Scientist: Let's begin with the surface the binder covers. The target is Gem-associated protein 6 (perhaps one domain of it), part of the SMN complex that helps assemble RNA–protein particles for splicing. Which part of it is in play?

Colleague: Mostly one strand, the target's Gly52 to Ile59, continuing into Met60. Ala24, Ser25 and Tyr29 lie alongside, and a helix brings Met86 and Ser87. The strand offers backbone groups for pairing, plus small or greasy side chains. Everything we say about structure or binding here comes from computational prediction, not from measurement.

Scientist: Here are the sequences, numbered sequentially along each chain rather than by an antibody scheme.

Target: MNEWMKKGPLEWQDYTYKAVSVTASDKEYKGWVLTTDPVSANIVLVNFLEDGSMSVTGIMGHAVQTVEIVNEGDHSVREKLMHLFMSGDCKAYSPEDLEKRKNSLKKWLEKNHIPITEQRDSRKTLCVAGVLTIDPPYGPENCNSSNEIILSRVQDLIQGHLEASQ
Starting nanobody: QVQLQESGGGLEQPGGSLRLSCATSGVISIPNRMGWYRQAPGKQRELVATFTRDGITNYADFVEGRFTISRDNAKNTVYLQMNGLRPEDTAVYYCHASYDTDGGGVYELYWGQGTQVTVSS

Backbone model:
């Protein structure tokens, strides 16, 4: 377990909305921390370019070598980042919205050759052959499995779907 | 560094057509996904269409068969053919590309600066 992963969720949160330099796989990645995943220690970085373009870099926690804060940020940057982060996560979902999210994810996973069933007697949980479940509101954080390889693959697919839906 | 250059936006009448282009430079590899999003004033950015490396297309429900995404591999360019334009299609259209790095645990997403599409009401 690397030094970054040893820090824990409270320390990872201290990096949120700050500009960092991350060394991972012998390469340097710079950007503003949008979020960290409290289970995997994954880091999501954002860069805003002067021509109006934007990049997002996802770095798996196990790949991190070093993380250094290079700018504490200001109110303007924090507002931009909070807007990006909060756009779907804090919103109460209506039953119609949840149904749309479920069906959209189901189609996406089927397009990626992931067999999906829906449980009838629960909160409409999606299931991959008894190995993994995806609960409402059907984000990466709502996946549950004891198989970490399947869990990681499905979470990556959901992340790609959410980015395509943005 | 990867750069996305959108073009082809403009002003059009309802029922008209536009063709958006997105050229990729700075990287010669094929993206895992490429596509188009749009953002109207005061609204969240929303998916319009995507195209995967494997040739799988995905369209938002509001497209209703009016738009077609295509790719010119020789030029690393993705197009969005927009037919039957409506006033509600008015938005800034953004090109998006995603690249999965090797199994080393990093992925990268890129957004262009956007091109304005305006459909008169």
């Amino acid at each position: 377990m690397n030094e970054w992963m040893k820090k824990g969720p409270l320390e990872w949160q201290d990096y949120t909305y700050k500009a960092v330099s991350v060394t991972a796989s012998d390469k340097e990645y710079k950007g503003w921390v949008l979020t960290t995943d409290p289970v995997s220690a994954n880091i999501v970085l954002v860069n805003f370019l002067e021509d109006g373009s934007m990049s997002v870099t996802g770095i798996m926690g196990h790949a991190v070598q070093t993380v250094e804060i290079v700018n504490e940020g200001d109110h303007s940057v924090r507002e931009k980042l909070m807007h990006l982060f909060m756009s779907g996560d804090c919103k109460a979902y209506s039953p119609e919205d949840l149904e749309k999210r479920k069906n959209s994810l189901k189609k996406w996973l089927e397009k990626n050759h992931i067999p999906i069933t829906e449980q009838r007697d629960s909160r409409k949980t999606l299931c991959v052959a008894g190995v993994l479940t995806i609960d409402p509101p059907y984000g990466p954080e709502n996946c549950n499995s004891s198989n970490e390889i399947i869990l990681s693959r499905v979470q990556d697919l959901i992340q790609g779907h959410l980015e395509a839906s943005q | 560094q990867v750069q996305l250059q959108e073009s082809g936006g403009g002003l059009e009448q309802p029922g008209g057509s536009l063709r958006l282009s997105c050229a990729t430079s700075g990287v010669i590899s094929i993206p895992n996904r490429m596509g188009w999003y749009r953002q109207a004033p005061g609204k969240q950015r929303e998916l319009v269409a995507t195209f995967t490396r494997d040739g799988i297309t995905n369209y938002a429900d509001f497209v209703e068969g009016r738009f077609t995404i295509s790719r010119d591999n020789a030029k690393n360019t993705v197009y969005l053919q927009m037919n039957g334009l409506r006033p509600e299609d008015t938005a800034v259209y953004y090109c998006h590309a995603s690249y999965d790095t090797d199994g080393g645990g990093v992925y990268e997403l890129y957004w262009g600066q956007g091109t304005q599409v305006t459909v008169s009401s």

Colleague: The nanobody mainly uses CDR3. Backbone hydrogen bonds link its Gly105, Tyr107, Leu109 and Trp111 to the target's Met60, Gly58, Val56 and Met54. Between them, the binder's Val106 rests against the target's Tyr29 and Ile59, and its Tyr110 against Ser55. Gly104 also makes a backbone hydrogen bond to the target's Ser25.

Scientist: Take the middle of CDR3 first. What does Y107R do?

Colleague: It is predicted to bind about as well as the starting design, which stays the working design. Tyr107 pairs with the target's Gly58 through its backbone, and Arg107 keeps that bond while the pose shifts. The side chain probably matters less here than the pairing.

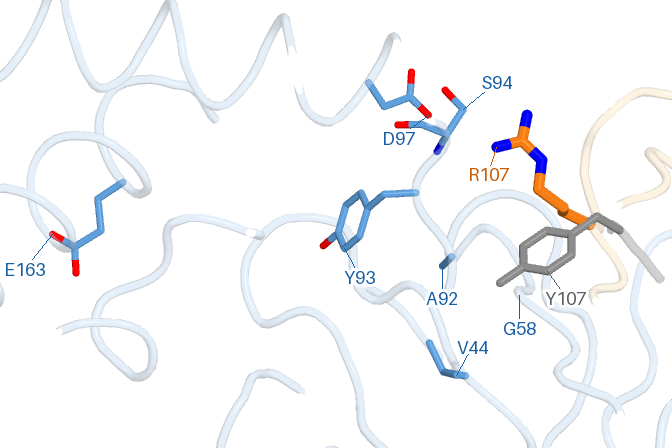
Y107R in close-up, with the old side chain gray, the new one orange and target residues including Val44, Gly58 and Glu163 blue. Dashes in these pictures mark polar contacts in a single prediction; the text follows the consensus of the predictions, so the two can differ.

Scientist: And Y110I, near the end of the same loop?

Colleague: That design is a poorer predicted binder, so the swap is dropped. Tyr110 lies against the target's Ser55, whereas the model with Ile110 gives no placement we can trust. Isoleucine lacks tyrosine's aromatic ring and hydroxyl, which may be what this spot misses.

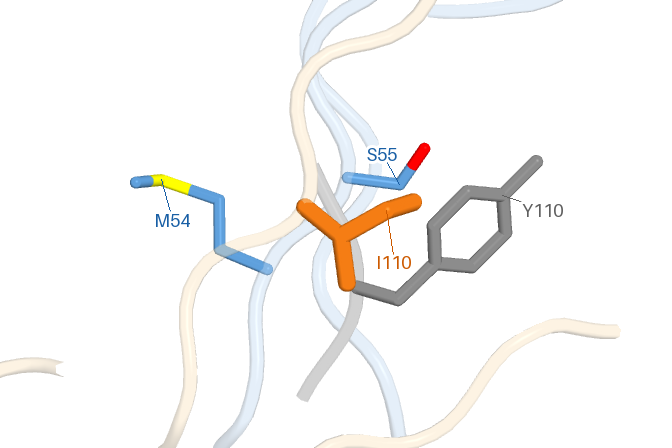
Y110I in close-up, with the target's Met54 and Ser55.

Scientist: What about a double swap, Y107L/L109I?

Colleague: Predicted binding is essentially unchanged, and the working design stays put. Both residues keep their backbone bonds, 107 to the target's Gly58 and 109 to its Val56, and Ile109 still touches Val56 as Leu109 does. Exchanging one greasy side chain for another of equal size at 109 is a mild change, which probably helps explain the tie.

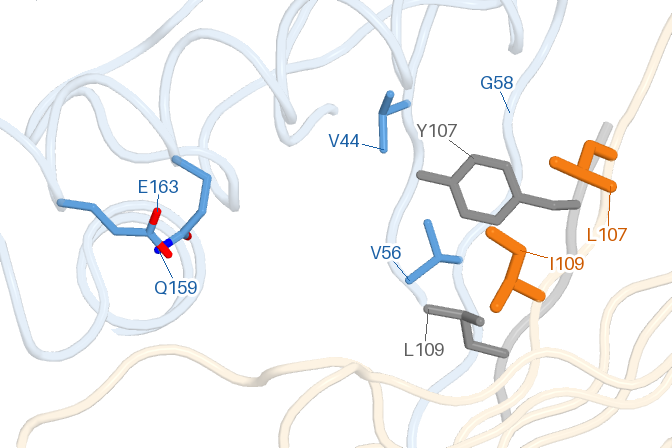
Y107L/L109I in close-up, with target residues including Val44, Val56 and Gly58.

Scientist: Between those two sits Glu108. How does E108A fare?

Colleague: It is predicted to impair binding severely, and it isn't kept. In the working design Glu108 only grazes the target's Tyr29, Val56 and Thr57, and with Ala108 the pose becomes unreliable. Alanine removes both the charge and most of the side chain, but such light contacts don't explain so large a drop.

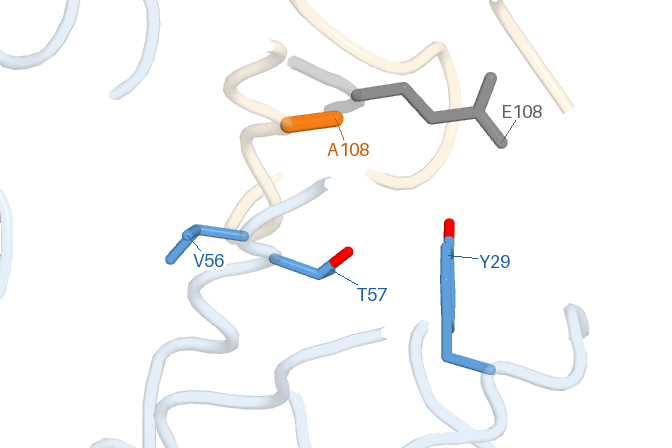
E108A in close-up, with the target's Tyr29, Val56 and Thr57.

Scientist: Next, two swaps at the start of the paired stretch: G104S/V106G.

Colleague: This design is a far poorer predicted binder, and the working design stands. Gly104 holds the target's Ser25 by a backbone hydrogen bond, and Val106 fills in against Tyr29 and Ile59. Neither contact can be relied on in the new model. Losing valine's greasy side chain likely hurts, but the pair doesn't tell us how the blame divides.

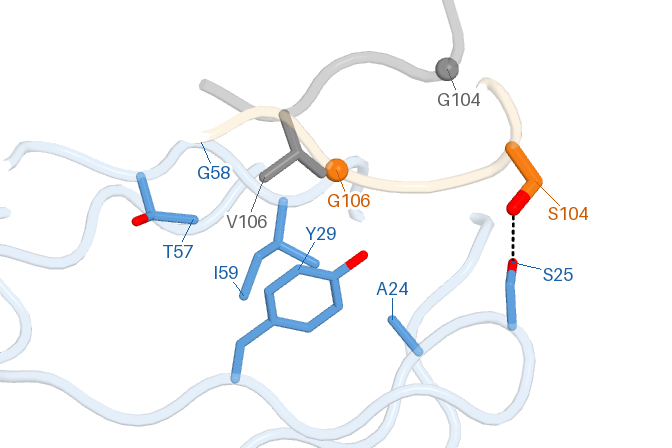
G104S/V106G in close-up, with target residues including Ser25, Tyr29 and Ile59.

Scientist: Back to position 109, now with L109P.

Colleague: Expect a large reduction in affinity; the swap is rejected. Leu109 pairs with the target's Val56 through its backbone and also touches its side chain, and the model with Pro109 has no dependable pose. Proline's ring restricts the backbone, so it is probably a bad fit in a stretch that binds through backbone pairing.

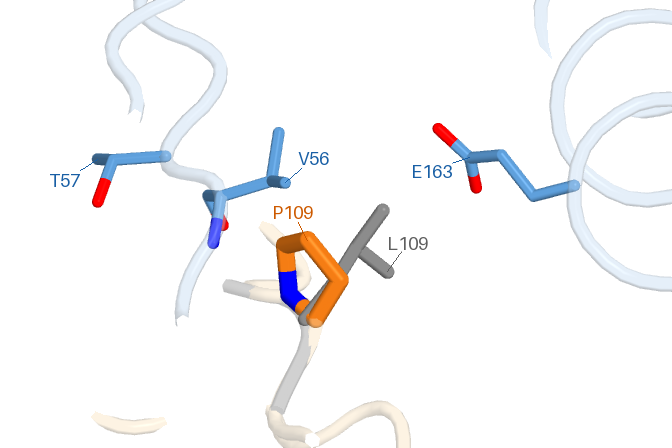
L109P in close-up, laid onto the earlier design's pose, with the target's Val56, Thr57 and Glu163.

Scientist: And L109H, at the same place?

Colleague: It comes out level with the working design in predicted binding, so nothing is carried forward. His109 keeps the backbone bond to the target's Val56 but gives up leucine's packing there. As the pose shifts, the binder's Arg45 and Trp111 reach the target's Phe85, and Glu108 settles on Thr57. Those gains may offset the loss.

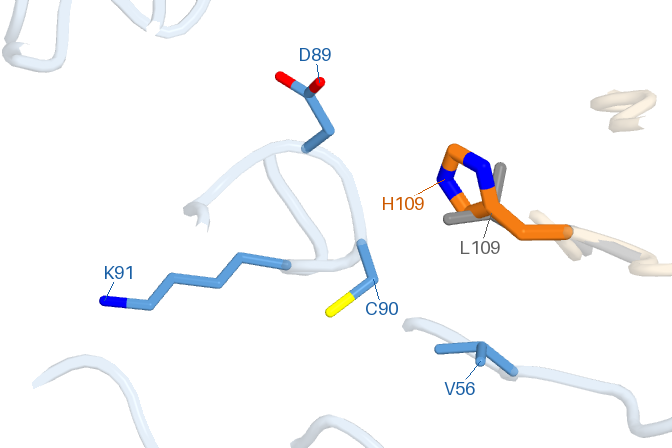
L109H in close-up, with the old binder laid onto the new pose and the target's Val56, Asp89, Cys90 and Lys91.

Scientist: Val106 has only been changed alongside Gly104. What does V106L do alone?

Colleague: It is predicted to impair binding badly, and the working design is unchanged. Val106 sits against the target's Tyr29 and Ile59, and the leucine version loses any trustworthy placement. Leucine is just as greasy but larger, so the likely problem is size.

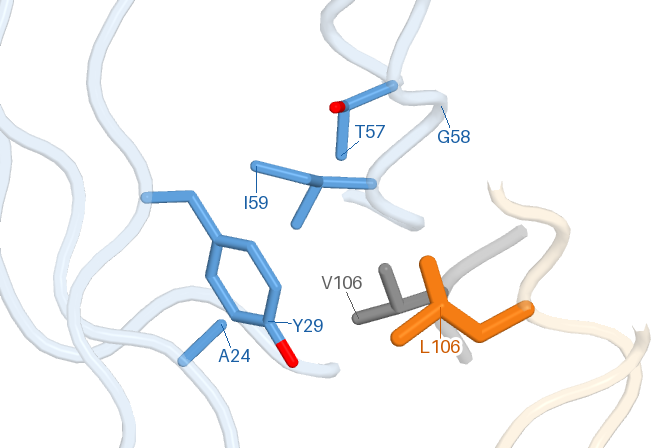
V106L in close-up, laid onto the earlier design's pose, with target residues including Ala24, Tyr29 and Ile59.

Scientist: Then G105M/V106H, which changes two neighbors together?

Colleague: Predicted affinity is about the same, and the working design remains. Met105 keeps the backbone bond to the target's Met60 and adds contact with His62. His106 loses Ile59 but both touches and hydrogen-bonds to Tyr29. The polar bond may make up for the lost greasy contact, though the two swaps can't be judged separately.

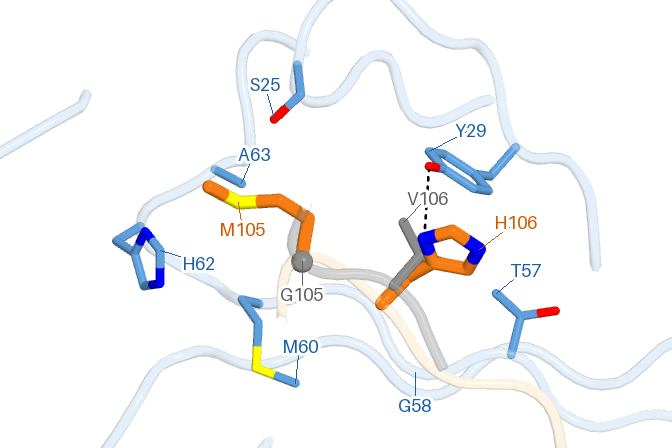
G105M/V106H in close-up, with the old binder laid onto the new pose and target residues including Tyr29, Met60 and His62.

Scientist: Position 107 again: Y107V?

Colleague: No real change in predicted binding, and the swap isn't adopted. Val107 holds the same backbone bond to the target's Gly58, in a shifted pose. As with arginine, keeping that bond is probably enough to hold level.

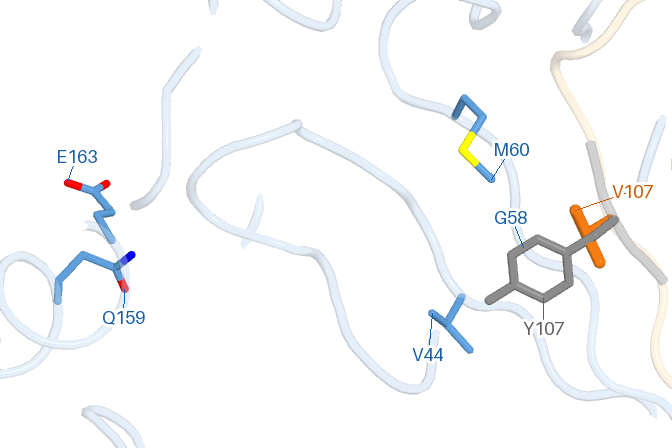
Y107V in close-up, with target residues including Val44, Gly58 and Met60.

Scientist: What happens with L109D, which puts an acid at 109?

Colleague: This is a better predicted binder, and it becomes the working design. Asp109 keeps the backbone bond to the target's Val56 while losing leucine's packing on it. In the shifted pose, the binder's Tyr107 now rests on the target's Met60 and Glu108 on Thr57. Those neighboring contacts may help; nothing listed shows the new charge itself meeting a partner.

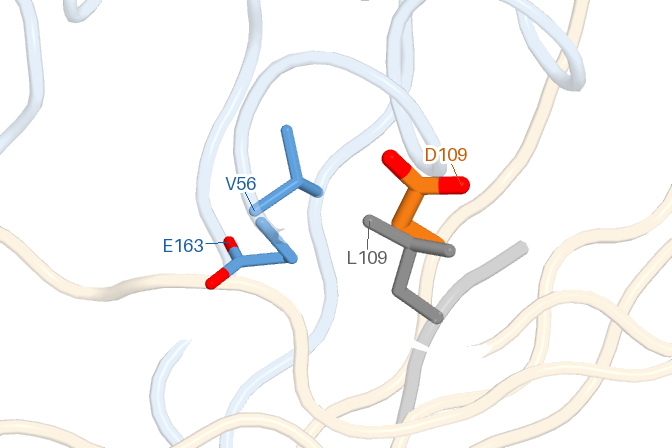
L109D in close-up, with the target's Val56 and Glu163.

Scientist: With Asp109 in place, how does Y107G behave?

Colleague: It is expected to reduce affinity greatly, so Tyr107 stays. In this working design Tyr107 packs on the target's Gly58 and Met60 as well as pairing with Gly58, and the glycine model offers no firm pose. Glycine has no side chain to pack and makes the loop more flexible, either of which could be the cause.

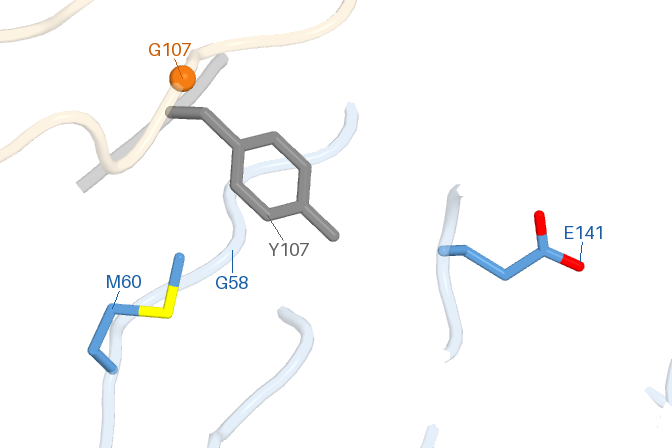
Y107G in close-up, laid onto the earlier design's pose, with the target's Gly58, Met60 and Glu141.

Scientist: Now T101E/D109E, with one swap early in CDR3 and one at 109.

Colleague: The pair is predicted to improve binding by a wide margin, and both swaps are carried forward. Thr101 just grazes the target's Tyr29, and Glu101 just grazes Met60 instead. Glu109 keeps the backbone bond to Val56 and the acidic charge. The binder's Arg45 and Trp111 also gain contact with the target's Phe85, which may contribute, but the credit can't be split between the two swaps.

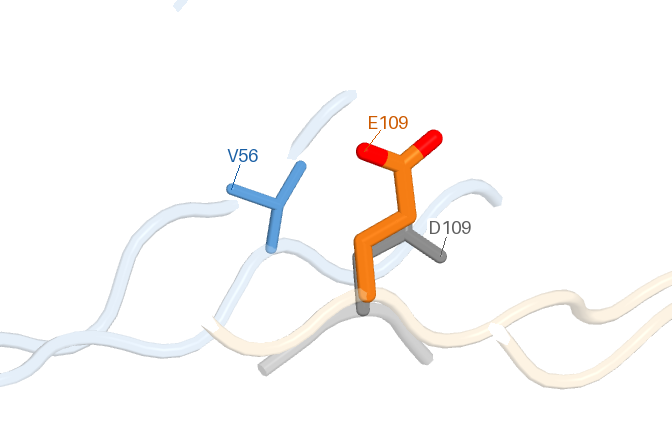
D109E, one of the two swaps, in close-up with the target's Val56.

Scientist: On that background, what does Y107W do?

Colleague: It is expected to enhance affinity further, and Trp107 joins the working design. The backbone bond to the target's Gly58 and the packing on Gly58 and Met60 all remain, and the new side chain also reaches Asn42. Tryptophan's larger aromatic surface is the likely reason.

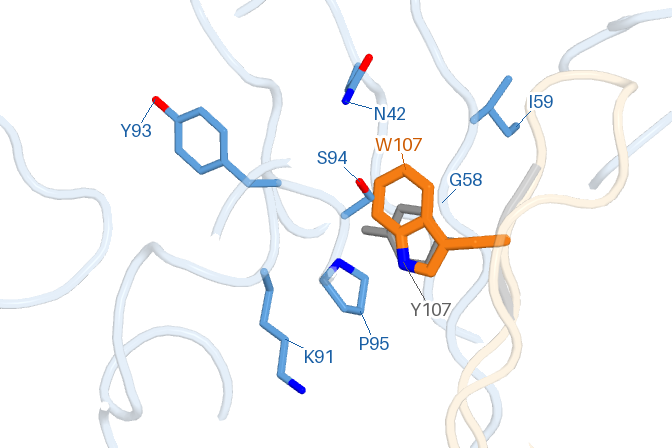
Y107W in close-up, with the old binder laid onto the new pose and target residues including Asn42, Gly58 and Tyr93.

Scientist: And G105S, a small change beside the loop's other glycine?

Colleague: It is a far poorer predicted binder, and Gly105 is retained. Ser105 still makes the backbone bond to the target's Met60, but the pose shifts: the binder's Glu101 loses its packing on Met60, and Gly104 its backbone bond to Ser25. Even serine's small side chain may be too much here.

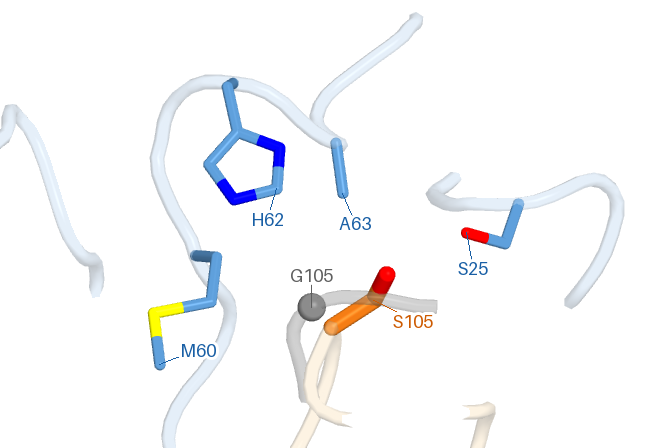
G105S in close-up, with the old binder laid onto the new pose and the target's Ser25, Met60, His62 and Ala63.

Scientist: Which sequence comes out on top, then?

Colleague: The one carrying T101E, Y107W and L109E. It is predicted to bind far better than the start, with a confidently modelled interface.

Best design: QVQLQESGGGLEQPGGSLRLSCATSGVISIPNRMGWYRQAPGKQRELVATFTRDGITNYADFVEGRFTISRDNAKNTVYLQMNGLRPEDTAVYYCHASYDEDGGGVWEEYWGQGTQVTVSS

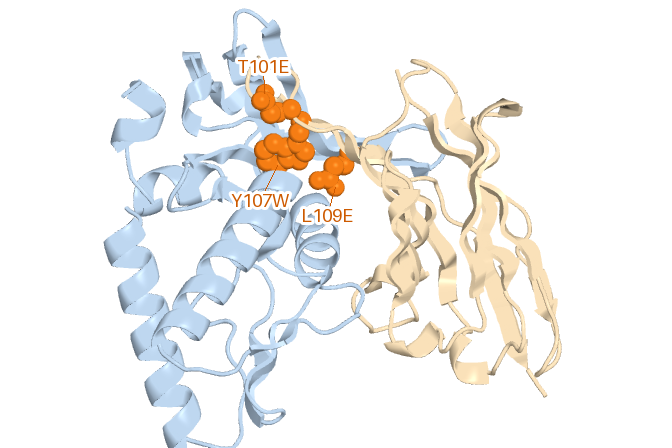
The whole final complex, with the target pale blue, the binder pale orange and the side chains that differ from the start as orange spheres.

Scientist: What does this target want from a binder?

Colleague: The predictions favor a CDR3 that pairs with the target's strand through its backbone, at 105, 107, 109 and 111. At 107 they favor a broad aromatic, tryptophan above tyrosine; arginine and valine merely hold level in the starting design, and glycine fails. At 109 an acid looks best: aspartate beats leucine, and glutamate does well alongside T101E. Histidine is neutral there, and proline is one to avoid.

Scientist: And the tighter spots?

Colleague: Keep valine at 106, since leucine alone fails; histidine is tolerated only in a design that also has Met105. Keep glycine at 105, where serine fails, though methionine passes in that same pair. Gly104 is best left alone too, but its only test came with V106G. Keep Glu108 and Tyr110, because alanine and isoleucine, respectively, are predicted to weaken binding there. Trp111 pairs with and packs on the target's Met54 throughout our account of the interface, but no swap tests it.